User: What is the target?

Reply: It is an anti-sigma factor antagonist from Pseudomonadota bacteria. The site is a largely helical surface with adjoining loops, where hydrophobic side chains lie among several arginines.

User: Here is the target sequence: MKMDSQTLDGDITLIRLDGRLDIEGAQTLDQPFTYLTSTHPARIAVDLSDVSFVASIGIRTLLAGARGQAARGGKLVLFGAQPMVLRVLQTAGVDQLLTLCSDLDTARAALDA
And here is the starting design, a 67-residue minibinder: MSDQEILYEAFKAISAREIELYKAGDMEGYEEFQNGTKPLVRLLLRLDLIVMKRDGREARRGRLENN

The two are predicted to dock like this:
């Protein structure tokens, strides 16, 4: 699991995830993802397009980031999930707990709502 | 064992079975397991939020008291 971040126009923090959100993947993200999501309010879009697998502990990691922003007046949305990953997130009810978008443009619109 | 550690172990145990079924290529078993555990995973996610909020309040209190 690798993570990159950058700031886009409109003060959006783009987080790109690459690899598996399994037990080791969640451990790798714990410190850097918490830092970006749970220390100050931001407008965060998480790019899942290079995430190949999500276990339940990985869902926990994503939801914790979204709740960290909600608690601080920020917002976190997800986008770009591959078909299998999208199914896993929908089966776990993640779409009822945070915003799932198809692409970056839709994610930008969701962060503005 | 702390509440956070208990919840972490629960997510890890569920995830270990998901990973086992996925790596074995047993996609039918993987889907059955995930659908069957859906209510439990949803409940654990909500409980994890409660613990996270409580522990965040206690961490902030500790910083003020050590000031």
């Amino acid at each position: 699991m690798k993570m990159d971040s950058q700031t886009l126009d409109g003060d959006i923090t783009l987080i790109r995830l690459d690899g598996r959100l399994d037990i080791e993947g969640a451990q790798t993200l714990d410190q850097p993802f918490t830092y970006l999501t749970s220390t100050h309010p931001a407008r965060i879009a998480v790019d899942l397009s290079d995430v190949s697998f999500v276990a339940s502990i990985g869902i926990r990691t994503l939801l914790a980031g979204a709740r960290g922003q909600a608690a601080r007046g920020g917002k976190l949305v997800l986008f770009g999930a591959q078909p299998m990953v999208l199914r896993v997130l929908q089966t776990a009810g993640v779409d009822q707990l945070l915003t799932l978008c198809s692409d970056l443009d839709t994610a930008r619109a969701a962060l503005d709502a | 064992m702390s509440d956070q550690e208990i919840l972490y172990e629960a997510f890890k145990a569920i995830s270990a079975r998901e990973i086992e079924l996925y790596k074995a290529g047993d996609m039918e078993g993987y889907e059955e397991f995930q659908n069957g555990t859906k209510p439990l995973v949803r409940l654990l996610l909500r409980l994890d939020l409660i613990v996270m909020k409580r522990d965040g309040r206690e961490a902030r209190r500790g910083r003020l008291e050590n000031n």
How do they meet?

Reply: All structures and outcomes here are computed by a structural model, so they are plausible but unconfirmed by measurement. On the binder's first helix, Y8, F11, K12, S15 and I19 cover a patch around target I23, F53 and I57, with hydrogen bonds from S15 and E18 to target S56. The second helix runs past target V88, T91 and A92 toward R60, L63 and R67. Each mutant is compared with the parent, meaning the best design so far.

User: Binder D48, in the second helix, lies against target R60 and forms a salt bridge with it. What does D48L do?

Reply: The mutant ranks lower, and it cannot be placed reliably on the target. Leucine has a similar shape to aspartate but no charge, so the starting design may depend on that charge pairing.

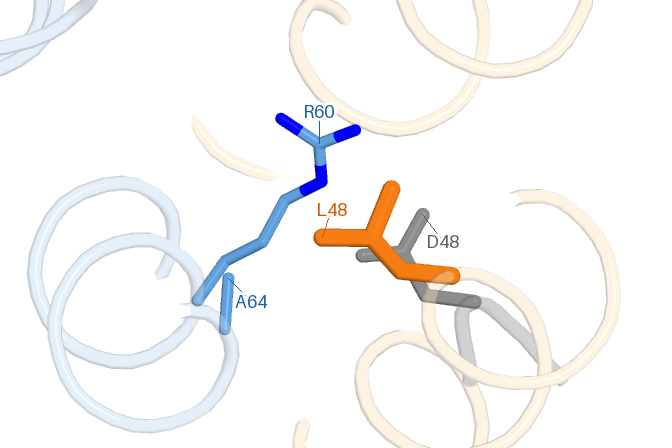
D48L overlaid on the parent's pose near target R60 and A64, with the old side chain gray, the new one orange and target residues blue. Only one of the repeated predictions is pictured each time, with dashes for its possible hydrogen bonds; the text counts only contacts that most of the models share.

User: Binder E18, in the first helix, hydrogen bonds to the backbone and side chain of target S56. What about E18F?

Reply: It ranks far lower, with no dependable binding geometry. Phenylalanine cannot make those bonds, and its rigid ring may be too bulky for this polar spot. This mutant alone cannot separate the two effects.

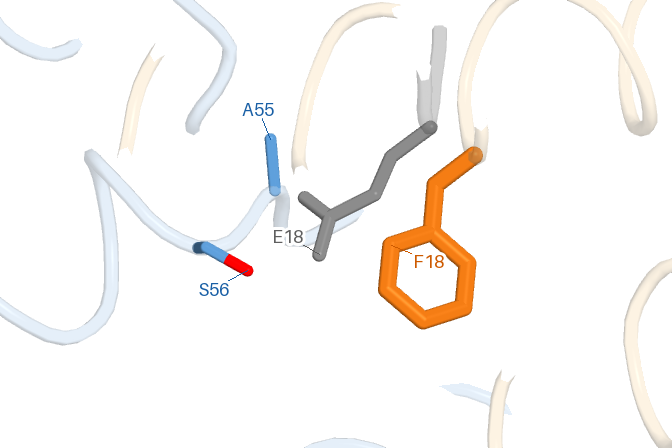
E18F beside target A55 and S56.

User: Back at the binder's salt bridge to target R60, how does D48A fare?

Reply: It is expected to be a much weaker binder, and its placement is uncertain. Alanine removes the charge and most of the side chain, which may explain why it costs more than leucine.

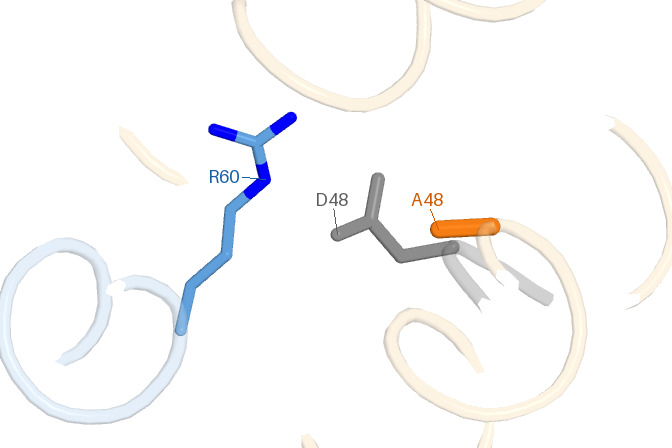
D48A overlaid on the parent's pose, with target R60.

User: In the first helix, binder Y8 touches target I57, K12 touches target I23, and E18 bonds to target S56. What happens with Y8T/K12W/E18S?

Reply: The combination ranks worse and yields no trustworthy picture of the complex. Shrinking two side chains and enlarging another could upset the fit of this helix, but no single edit can be blamed. The starting design remains the parent.

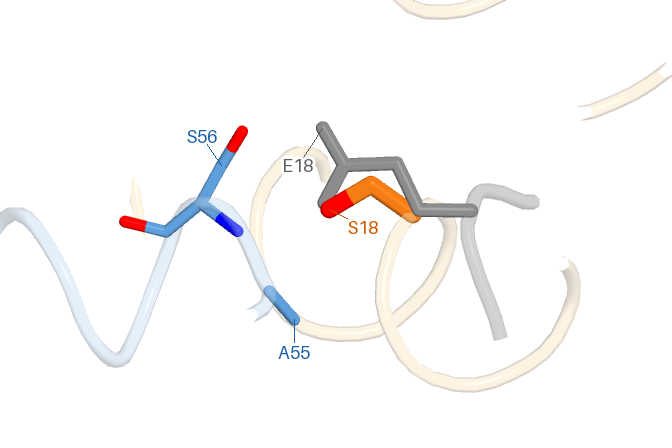
The E18S edit of the triple mutant, overlaid on the parent's pose near target A55 and S56.

User: Binder G56, in the second helix, has no steady contact with the target. What does G56E give?

Reply: This mutant ranks far higher and becomes the parent. The glutamate rests against target R67 and A71 and forms a salt bridge with R67. Elsewhere, binder Q4 gains a backbone hydrogen bond to target R60, V41 meets target S56 and M52 meets target A64, while Q34 eases away from target V88. The acid probably anchors this end of the helix, offsetting the repulsion between binder K53 and target R67. Replacing glycine may also steady the helix.

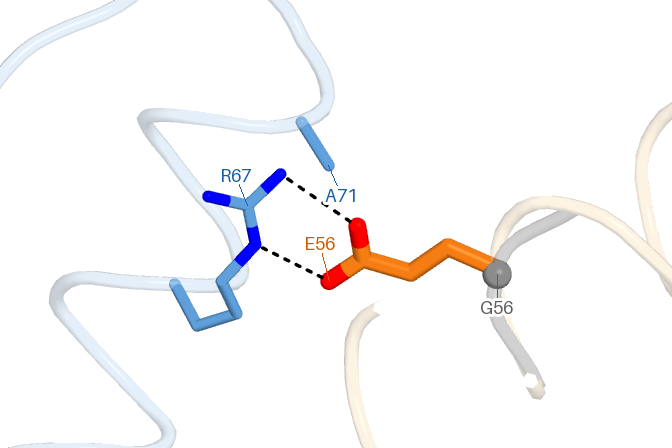
G56E with target R67 and A71, the earlier binder overlaid on the new pose.

User: Binder Q34, in the second helix, now only grazes target V88. And Q34V?

Reply: The ranking is about level, so the parent stays. Valine just brushes target T91, and the backbone bond from binder Q4 to target R60 disappears. Neither side chain seems to add much contact.

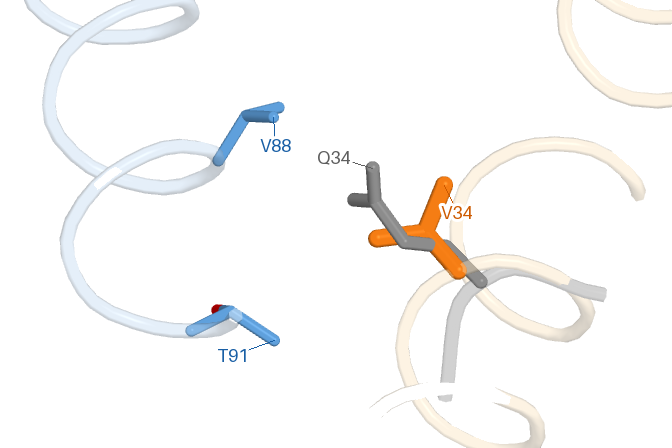
Q34V near target V88 and T91.

User: Binder D48 still pairs with target R60. How does D48L do with G56E present?

Reply: It is computed to be strongly unfavorable, with no reliable bound arrangement. The added salt bridge to target R67 apparently cannot stand in for the one to R60 in this parent.

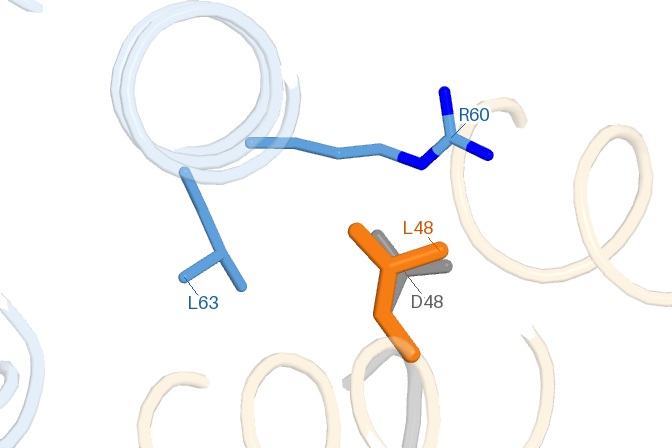
D48L overlaid on the parent's pose near target R60 and L63.

User: Binder K23, in the first helix, sits close to target R20, another positive charge. What about K23D?

Reply: It ranks better and is carried forward. Aspartate forms a salt bridge with R20, which lies in a target loop. The likely benefit is that one edit both removes a repulsion and adds an attraction.

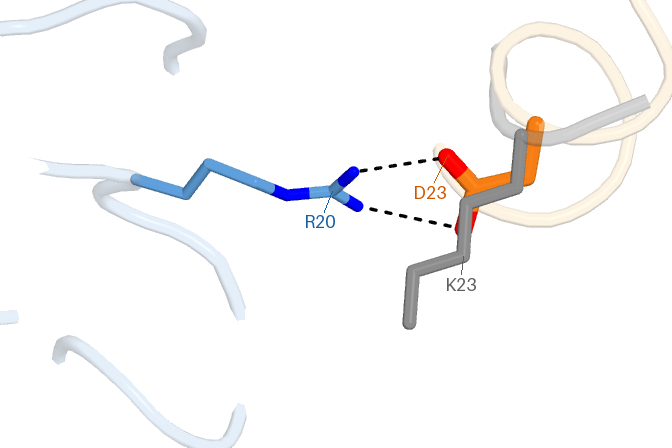
K23D beside target R20.

User: Binder E31, in the second helix, has only glancing contact with target R87 in this parent. What does E31M change?

Reply: The rank hardly moves, and the edit is not kept. Methionine also just skims R87, while binder Y22 loses contact with target M84. The salt bridge that E31 makes in the starting design is already absent, so there may be little to lose with the charge.

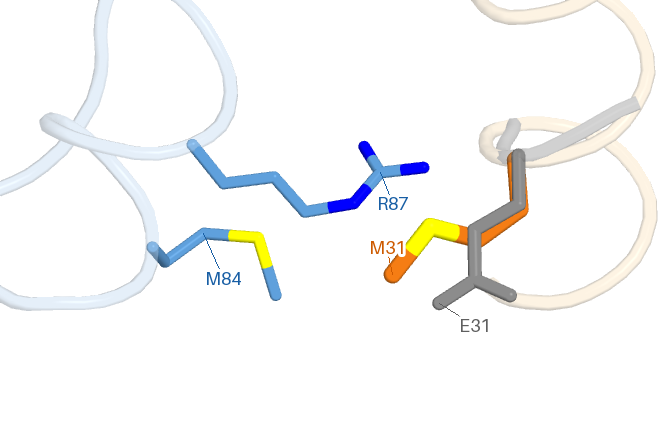
E31M near target M84 and R87.

User: Binder L49, in the second helix, leans on target R67. How does L49I compare?

Reply: The two rank about equally, so leucine stays. Isoleucine contacts target L63 and L97 instead of R67, which looks like an even trade between similarly sized hydrophobic side chains.

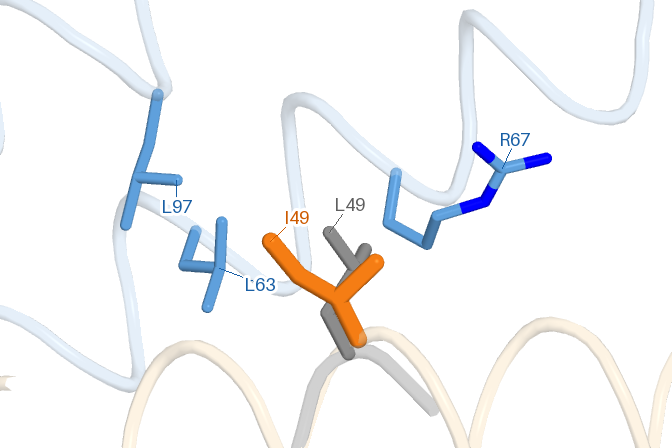
L49I among target L63, R67 and L97.

User: Binder K38, also in the second helix, rests on target T91. What comes of K38A?

Reply: The mutant is expected to be a stronger binder and becomes the parent. Alanine keeps the T91 contact. Hydrogen bonds appear from binder Q4 to target R60 and from binder N35 to target R87, and binder R42 reaches target G93. A small, helix-friendly residue may let this stretch settle against the target better than a long, charged one.

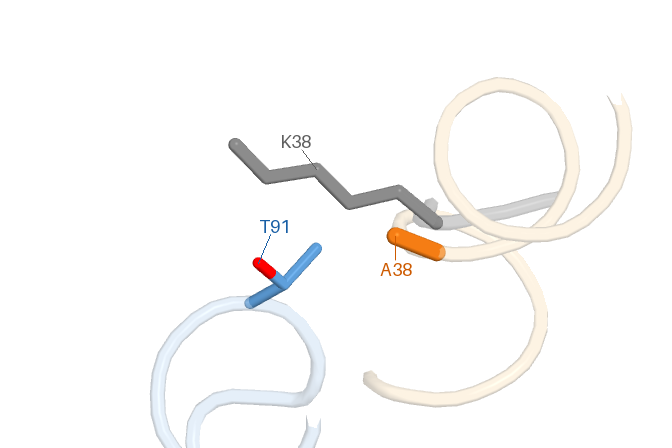
K38A beside target T91.

User: Binder E65, near the C-terminus, makes no lasting target contact. What about E65N?

Reply: It ranks much the same and is set aside. Asparagine makes no lasting contact either, so the position is probably too remote to matter much.

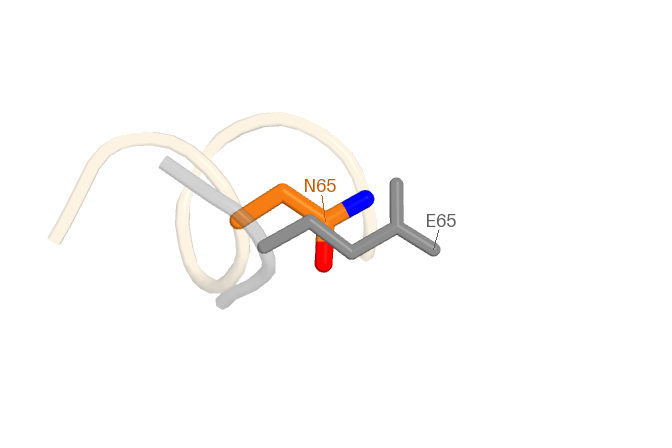
E65N, with no target residue near enough to draw.

User: Binder Q34 now lightly touches target R87, V88 and T91. How does Q34V do in this parent?

Reply: Again the ranking is essentially unchanged, and the parent stays. Valine keeps only a faint contact with T91, and the hydrogen bonds just gained by binder Q4 and N35 vanish. That suggests those bonds are not the main benefit of K38A.

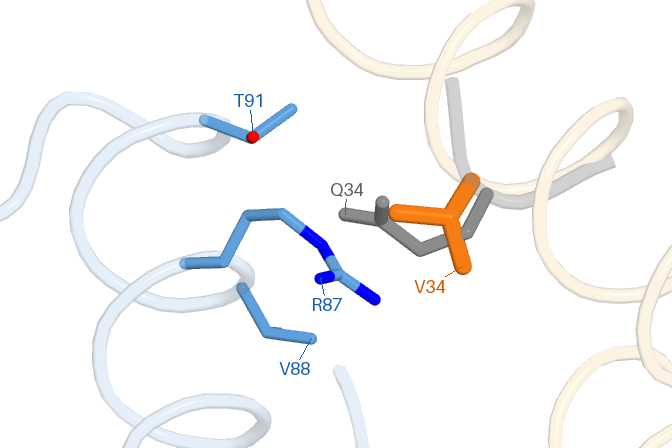
Q34V near target R87, V88 and T91.

User: Binder L49 currently contacts both target L63 and R67. What does L49W do?

Reply: It ranks worse. Tryptophan keeps only R67. Binder L45 gains contact with target R60, but R46 loses target L97, M52 loses target L63, and N35 loses its bond to target R87. Since isoleucine is tolerated here, the large ring probably disturbs the fit of its neighbors.

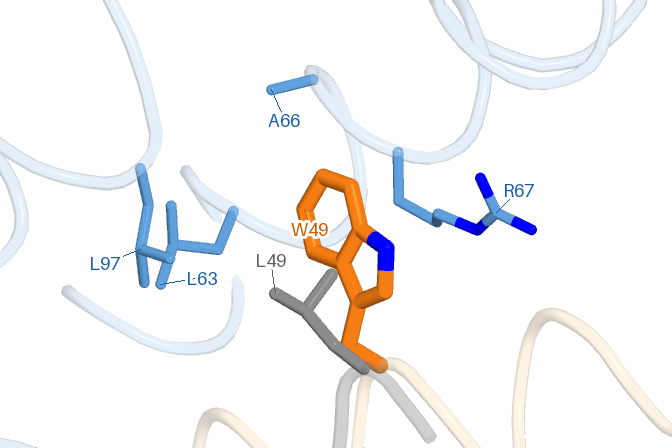
L49W among target L63, A66, R67 and L97.

User: Binder R42, within the second helix, hydrogen bonds to the backbone of target T91 and lies over A92 and G93. And R42P?

Reply: This is computed to be highly unfavorable. Proline retains only the A92 contact. The bonds that binder Q4 and N35 gain with K38A also go, as does the contact of binder L49 with target L63. Proline cannot donate arginine's hydrogen bond and probably distorts the helix, which would explain the distant losses.

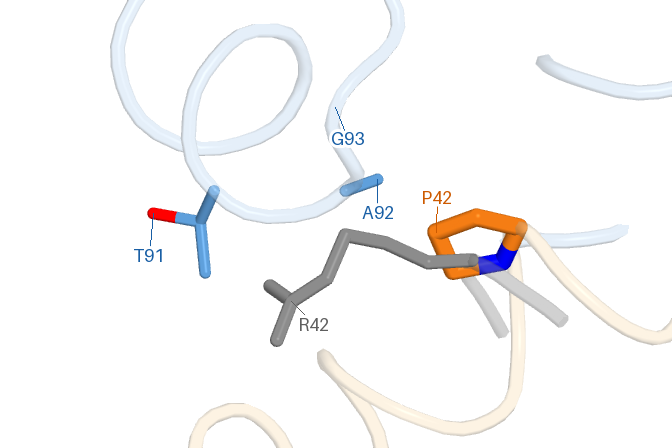
R42P beside target T91, A92 and G93.

User: Binder Q34 skims target R87, V88 and T91, D48 pairs with target R60, and E65 has no steady partner. What happens with Q34V/D48L/E65N?

Reply: The mutant ranks higher, and all three edits enter the parent. Binder V34 grazes target T91, L48 lightly touches target R60 and L63 without a salt bridge, and N65 stays free. On the first helix, Y8 gains packing with target R60, K12 with target I57 and E18 with target S56. Binder Q4 and N35 lose their hydrogen bonds to the target.

The first helix may be seating more closely, but the contacts do not clearly explain the result. Q34V and E65N are each neutral alone, and D48L is unfavorable in earlier parents that lack K23D and K38A. The gain can only be assigned to the combination in this background.

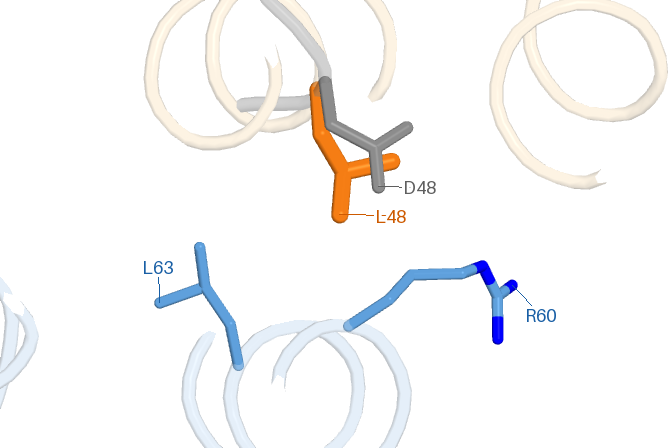
The D48L edit of the triple mutant, near target R60 and L63.

User: Binder Y22, in the first helix, sits against target F53 and M84. How does Y22L fare?

Reply: It ranks on a par with the parent, which is retained. Leucine keeps F53 and gives up M84, suggesting that hydrophobic contact with F53 is enough at this position.

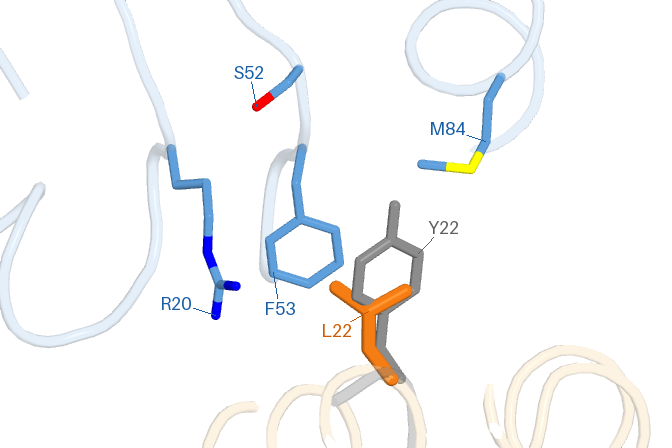
Y22L near target R20, S52, F53 and M84.

User: Binder E18 lies against target S56 and bonds to its backbone and side chain. What does E18A do?

Reply: There is no appreciable change in rank, so glutamate stays. Alanine has no steady target contact, and binder R42 loses its bond to the backbone of target Q90. However, target S56 gains a backbone hydrogen bond with binder F11, a hydrogen bond with S15 and contact with V41. These neighbors seem to compensate. The trouble with E18F may therefore be mostly bulk, though the parents differ.

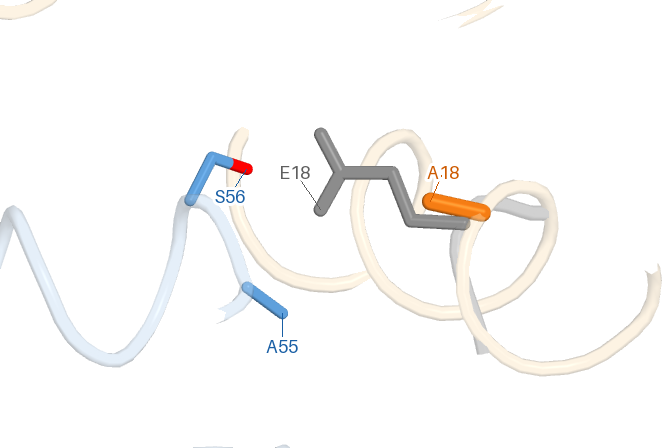
E18A beside target A55 and S56.

User: Which design ranks best overall?

Reply: The one carrying K23D/Q34V/K38A/D48L/G56E/E65N. It ranks far higher than the start, and its interface is confidently predicted.
Its sequence is: MSDQEILYEAFKAISAREIELYDAGDMEGYEEFVNGTAPLVRLLLRLLLIVMKRDEREARRGRLNNN

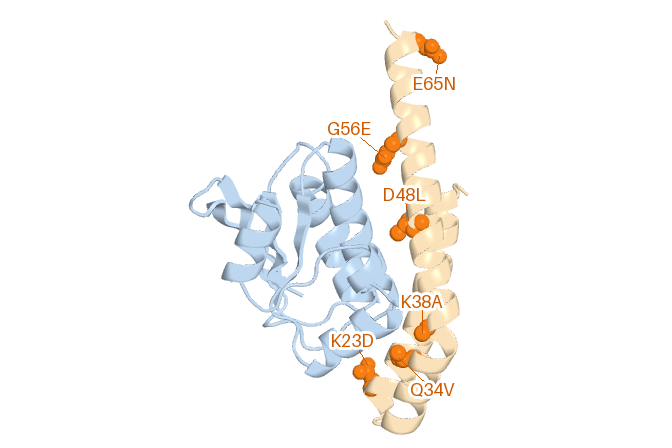
The final complex, with the target pale blue, the binder pale orange and side chains that differ from the start as orange spheres.

User: What does this target want from a binder?

Reply: The predictions favor two helices covering its hydrophobic patches, flanked by acidic residues. On the binder's first helix, aromatic Y8 and F11 cover target I57 and R60, I19 covers target I23 and F53, and small, polar S15 bonds to the backbone of target S56 and I57. Position 22 accepts tyrosine or leucine against target F53.

On the second helix, the predictions favor alanine over lysine at 38 and keep R42 bonding to the target backbone at Q90 and T91. Medium-sized hydrophobic residues at 45, 49 and 52 cover the surface around target L63. The clearest single gains include acids facing arginines, with binder E56 at target R67 and binder D23 at target R20.

The predictions disfavor proline at binder position 42 and bulky rings at 18 or 49. Removing the acid at 48 needs care, since it is unfavorable as a lone edit in the earlier parents, yet leucine there is part of the best-ranked combination.